Substitutions in a helical minibinder against a bacterial VapC toxin

The starting design is a 78-residue minibinder that lies with its first and third helices against a largely hydrophobic surface of a type II toxin-antitoxin system VapC family toxin. All structures and binding outcomes described here come from computation, not from measurement.

Target sequence: MNVLLDTHAFLWWVIDDAQLSTTAKAIIAEPANIIYLSVVSAWEIIIKERTGKLSLPESPETYILSRLTANRFVIPI

Starting binder sequence: MSKKEKILKKMKKFLKKFVKEIKKEGGNSDKIIKFFYSLVDKYKEEIEKNGLSPDEAEIELETFKLAMKAYIIQAFNQ

A model of the two together, with the target as the first chain:
């Protein structure tokens, strides 16, 4: 099935945060599912990092692209 | 429509053009790279018309480049 992550769900998944429910984690982990990250979420992450509201271990570009690749997440059109 | 919604709609139009070009060119990386930079220039000109501050315009451009790079990676790693 097709699943669209919002910004918080993406960030919680990447760090294995308990705020992401076990059901949501199972859905995201299912290989048959296609997991999308909206360009709006990418934009929010960039803004939050630039304004000091989000601390990332690397540039937003590197952080987001590497996690999209590692998790096989897709940016939809 | 708000200013943010107008800019997002324009970004999506440009992204659709890029995805279409990737599908047409297949593995021709030189043509895809040339089109990438062409769209960056055109998108930058388009968003400058919308009265964004330099910081706002940079964020929009960074987001646009990120999305296009994601599409390139997906096309070559599939």
């Amino acid at each position: 099935m097709n699943v669209l992550l919002d910004t918080h769900a993406f960030l919680w998944w990447v760090i294995d945060d308990a705020q992401l429910s076990t059901t949501a984690k199972a859905i995201i982990a299912e290989p048959a599912n296609i997991i999308y990250l909206s360009v709006v979420s990418a934009w929010e992450i960039i803004i939050k990092e630039r304004t000091g509201k989000l601390s990332l271990p690397e540039s937003p570009e590197t952080y987001i692209l590497s996690r999209l690749t590692a998790n096989r997440f897709v940016i939809p059109i | 429509m708000s200013k943010k919604e107008k800019i997002l709609k324009k970004m999506k139009k440009f992204l659709k053009k890029f995805v279409k070009e990737i599908k047409k060119e297949g593995g021709n990386s030189d043509k895809i790279i040339k089109f990438f930079y062409s769209l960056v220039d055109k998108y930058k000109e388009e968003i400058e018309k919308n009265g964004l501050s330099p910081d706002e315009a940079e964020i929009e451009l960074e987001t646009f480049k990120l999305a296009m790079k994601a599409y390139i990676i997906q096309a070559f790693n599939q």

On binder helix 3, I59, E62 and T63 cover the target helix bearing W43, I46, I47 and R50. Binder E60 hydrogen-bonds to W43, while E58 and E62 form salt bridges with R50. Further along, binder L66 and K69 meet target E61, I64 and L65, and binder A70, Y71 and Q74 lie along the target loop from V74 to I77. From helix 1, K4 touches target W43, L8 touches V40, and K16 and V19 touch I77.

In the first variant, F to K at position 76 likely favors complex formation by a large margin. Neither side chain, near the end of helix 3, makes a lasting contact with the target, so the contacts do not explain the gain. Lysine may simply suit a position outside the interface better than an aromatic ring does. K76 is carried forward.

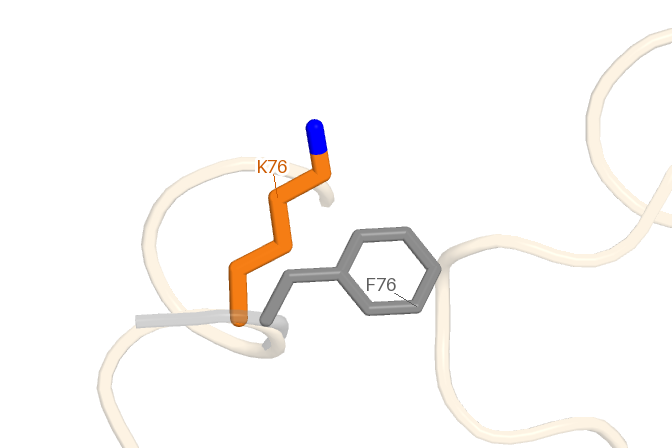
F to K at position 76, with no target residue near enough to draw; close-ups show the old side chain in gray, the new in orange and target residues in blue. In every panel, a dashed line is a polar contact in that particular model; the text goes by what most predictions agree on, which may be fewer bonds.

For E to D at position 60, the predicted outcome is a large loss of affinity. The glutamate hydrogen-bonds to target W43, whereas the aspartate variant cannot be placed reliably on the target. Aspartate keeps the charge but is one methylene shorter and less suited to a helix, so it may fail to reach the indole. E60 stays.

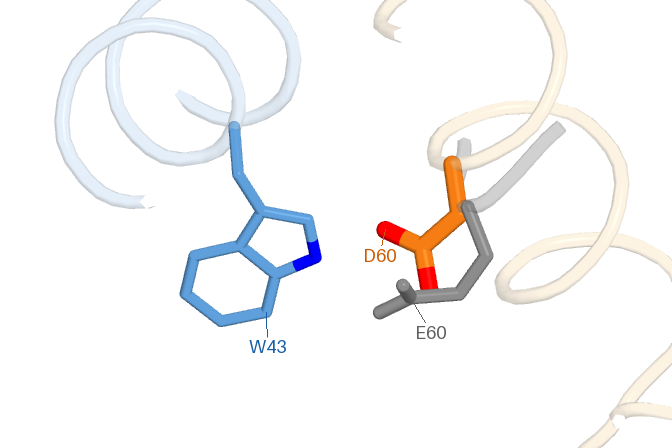
E to D at position 60 beside target W43, with the variant overlaid on the earlier design's pose.

Here L to E at position 66 and A to S at position 67 are examined together. Predicted binding is greatly diminished, and no dependable pose emerges. Binder L66 rests on target I64 and L65, and A67 grazes V39 and I75. Putting a charge and a hydroxyl against these nonpolar groups is plausibly costly, although the two effects cannot be separated. Both are discarded.

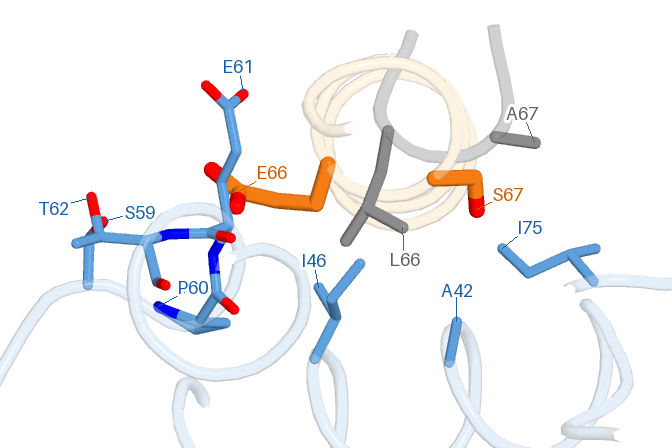
L to E at position 66 and A to S at position 67, overlaid on the earlier pose, near target residues including A42, I46, E61 and I75.

Introduced into the binder, K to R at position 69 leaves the predicted affinity essentially conserved. Both long, basic side chains lie against target E61 and L65 and form a salt bridge with E61, so arginine appears to add nothing. Lysine is retained.

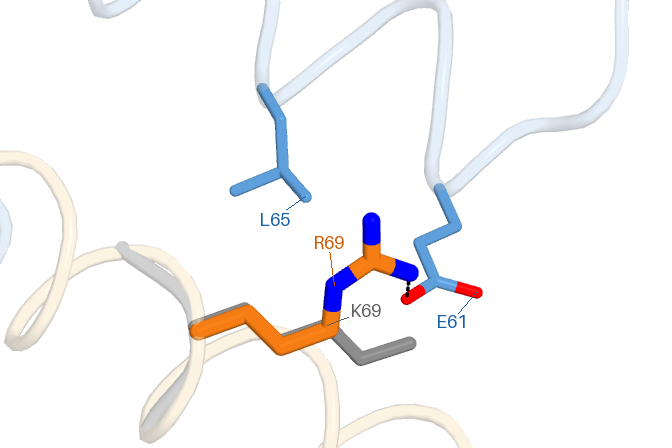
K to R at position 69, with target E61 and L65.

The variant with V to L at position 19 is expected to bind about as avidly as the best design so far. Either aliphatic residue reaches from helix 1 to target I77, and the extra carbon finds no new partner. Valine is retained.

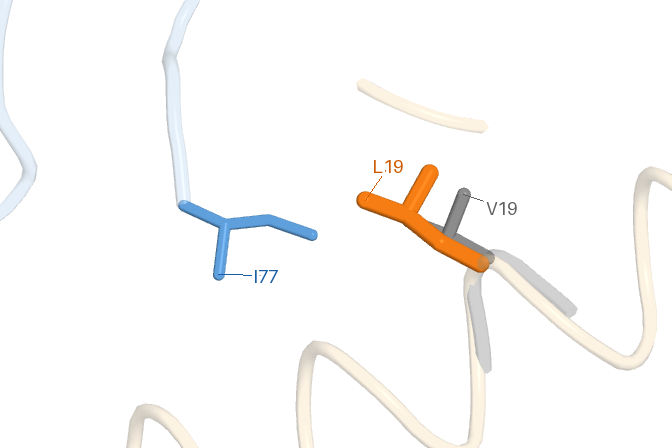
V to L at position 19, with target I77.

Substituting E to R at position 62 likely favors complex formation. The arginine keeps the contact with target I46 but trades the salt bridge with R50 for one with target E61. This puts it near the like charge of R50, which now pairs with binder D55. Some packing is lost, of binder M11 on target V39, E58 on R50 and K69 on E61, but the rearranged ion pairs may outweigh it. R62 is carried forward.

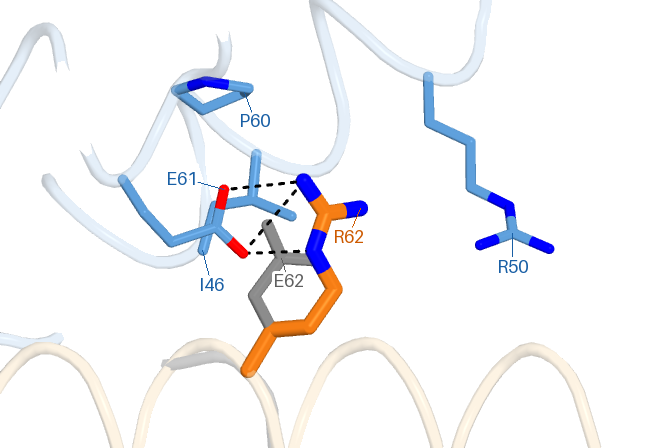
E to R at position 62, with target I46, R50, P60 and E61.

For L to Y at position 15, the prediction is a sharp fall in affinity. The leucine has no persistent target contact. The tyrosine reaches target I77, as binder K12 now does, but K16 and V19 lose I77 and L8 loses V40. The bulky ring seems to shift helix 1, gaining a contact at the expense of established ones. L15 stays.

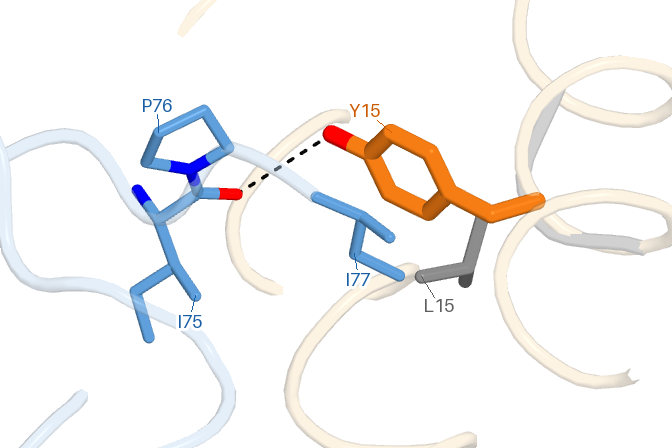
L to Y at position 15, with target I75, P76 and I77.

The next variant combines E to L at position 60 with Q to Y at position 74. Modelled binding is diminished. L60 replaces the hydrogen bond to target W43 with nonpolar contact, and Y74 still touches target V74 but lacks the glutamine's hydrogen bond to the I75 backbone. Binder Y71 also loses its packing on I75 and its bond to the P76 backbone. In helix 1, L8 moves from V40 to W43, while K12 gains V39 and L15 gains I77. The lost hydrogen bonds may account for the decline, but neither substitution can be singled out, and neither is kept.

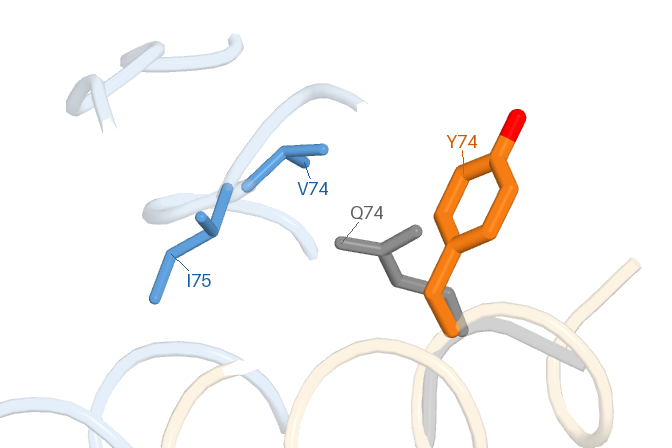
Q to Y at position 74, with target V74 and I75.

Introduced together, K to A at position 9 and A to V at position 67 give about the same computed affinity. Position 9 stays clear of the target in both forms. V67 sits more fully against target V39 and I75 than alanine does, which suggests room for a small hydrophobic group, though the pair brings no net benefit. Neither is adopted.

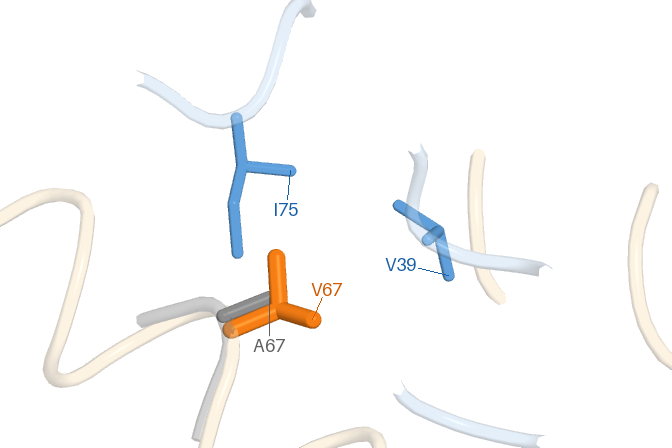
A to V at position 67, with target V39 and I75.

The variant with E to N at position 58 and A to G at position 70 is expected to bind far less avidly than the best design so far. The neutral N58 gives up the salt bridge with target R50. G70 lacks the methyl group that rests on target I75 and only brushes L65 and I75; glycine also tends to destabilize helices. Either change could be responsible, and both are discarded.

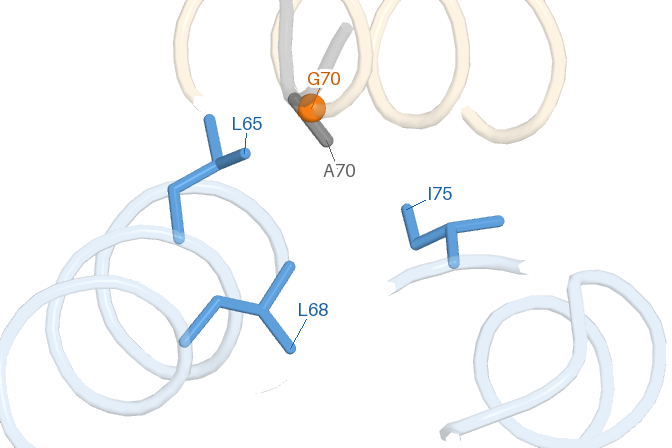
A to G at position 70, with target L65, L68 and I75.

Substituting L to K at position 8 likely disfavors complex formation. Leucine lies against target V40, whereas lysine holds no lasting contact. The charged side chain probably prefers solvent to this nonpolar patch, costing helix 1 a point of attachment. L8 stays.

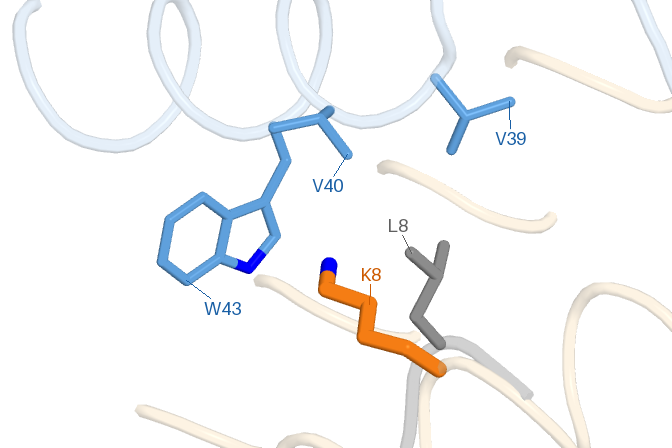
L to K at position 8, with target V39, V40 and W43.

For E to W at position 60 together with Q to M at position 74, the predicted outcome is a gain of affinity. W60 packs against target W43 in place of the hydrogen bond, and M74 keeps the contact with target V74 while giving up the bond to the I75 backbone. Binder Y71 now bonds to that backbone, and M11 and T63 gain contact with target V39. A broad aromatic face and a flexible nonpolar chain plausibly suit these hydrophobic partners, although this variant cannot apportion the credit. Both are carried forward.

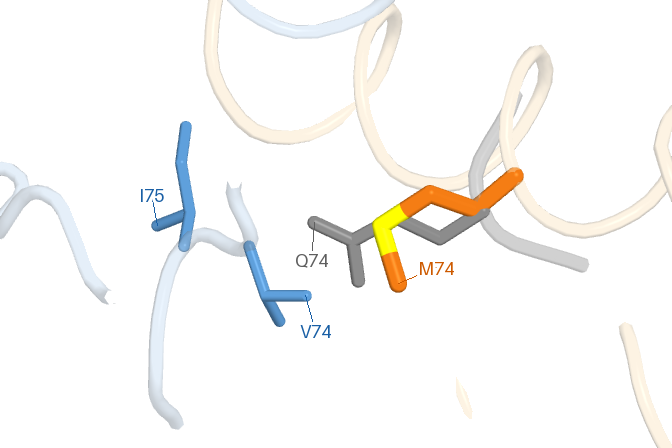
Q to M at position 74, with target V74 and I75.

Here W to L at position 60 is examined with M74 in place. Predicted binding is diminished. Leucine still touches target W43, but binder T63 loses V39, L8 shifts from V40 to W43, and K12 gains V39. The same helix 1 shift accompanies the earlier L60 variant, suggesting that the smaller side chain leaves space beside W43 into which L8 moves. Tryptophan is thus preferred to leucine here and is retained.

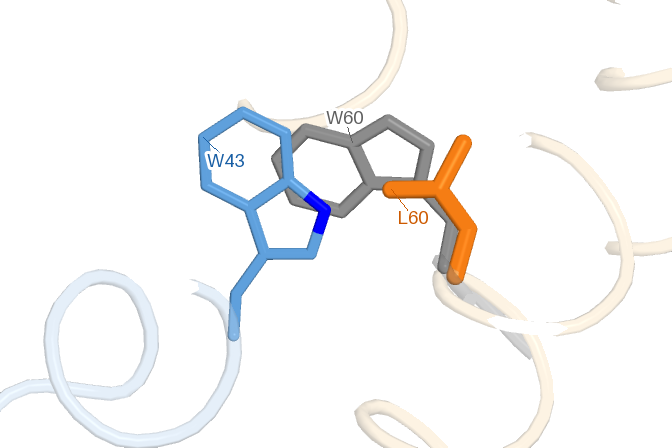
W to L at position 60, with target W43.

Introduced into the binder, T to I at position 63 severely compromises the predicted affinity. Isoleucine keeps threonine's contacts with target V39 and W43 and adds I46, and binder A67 gains I75. However, binder K4 loses W43, D55 loses its salt bridge with R50, and Y71 loses its bond to the P76 backbone. These scattered losses suggest that the larger residue wedges the interface out of alignment. T63 stays.

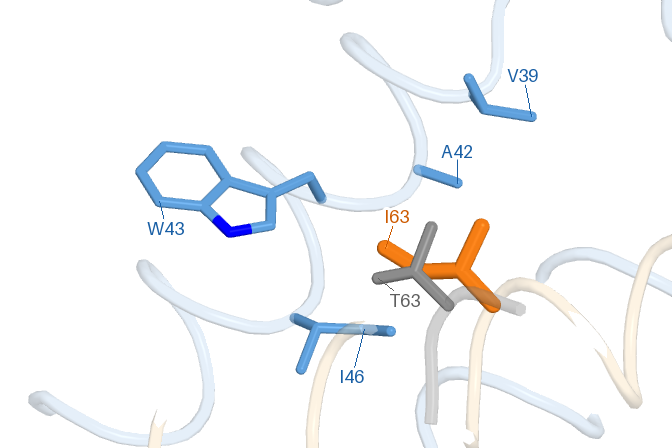
T to I at position 63, with target V39, A42, W43 and I46.

The variant with K to Q at position 4 is expected to bind much as the best design so far does. Lysine lies against target W43 and glutamine only skims it, so this peripheral contact seems to contribute little. Lysine is retained.

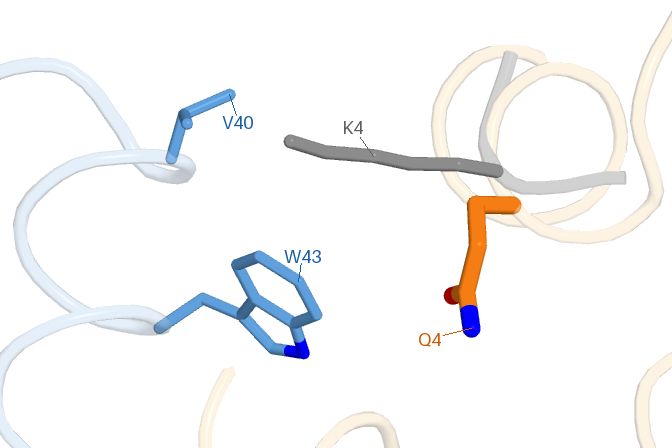
K to Q at position 4, with target V40 and W43.

Substituting L to Q at position 8 likely disfavors complex formation. Glutamine makes only a glancing contact with target V40, where leucine sits firmly. Since neutral glutamine and charged lysine both fare worse, the cause is probably the loss of hydrophobic packing rather than charge alone. L8 stays.

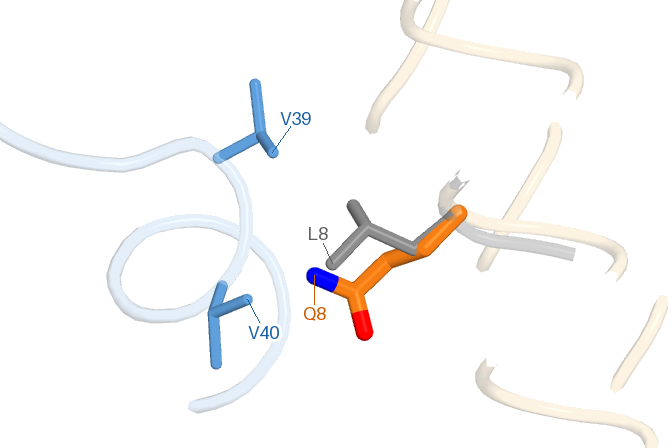
L to Q at position 8, with target V39 and V40.

The best design overall carries W60, R62, M74 and K76. Its interface is modelled with confidence, and it is predicted to bind far better than the starting design.

Final binder sequence: MSKKEKILKKMKKFLKKFVKEIKKEGGNSDKIIKFFYSLVDKYKEEIEKNGLSPDEAEIWLRTFKLAMKAYIIMAKNQ

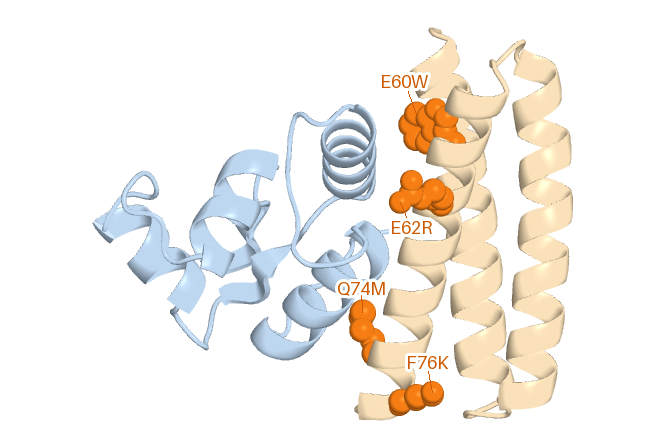
The final complex, with the target in pale blue, the binder in pale orange and side chains that differ from the start as orange spheres.

Against this target, the predictions favor a closely fitted hydrophobic face on helix 3, supported by helix 1. Target W43 is best met by a side chain with reach at binder position 60, with tryptophan preferred to leucine and glutamate to aspartate, flanked by I59 and a compact T63. Leucine at position 8 covers target V40. On evidence from paired substitutions, L66 suits target I64 and L65, A70 suits I75, and M74 suits V74, while binder Y71 bonds to the loop backbone in the final model. Around the charged edge, the predictions favor arginine at position 62 facing target E61, with acidic binder residues near R50, and away from the interface they favor lysine over phenylalanine at position 76. The modest changes tried at positions 4, 19 and 69 are tolerated. They disfavor polar residues at position 8, added bulk at positions 15 and 63, and probably charge at position 66 or glycine at position 70, and they give no reward for a new contact that displaces existing ones.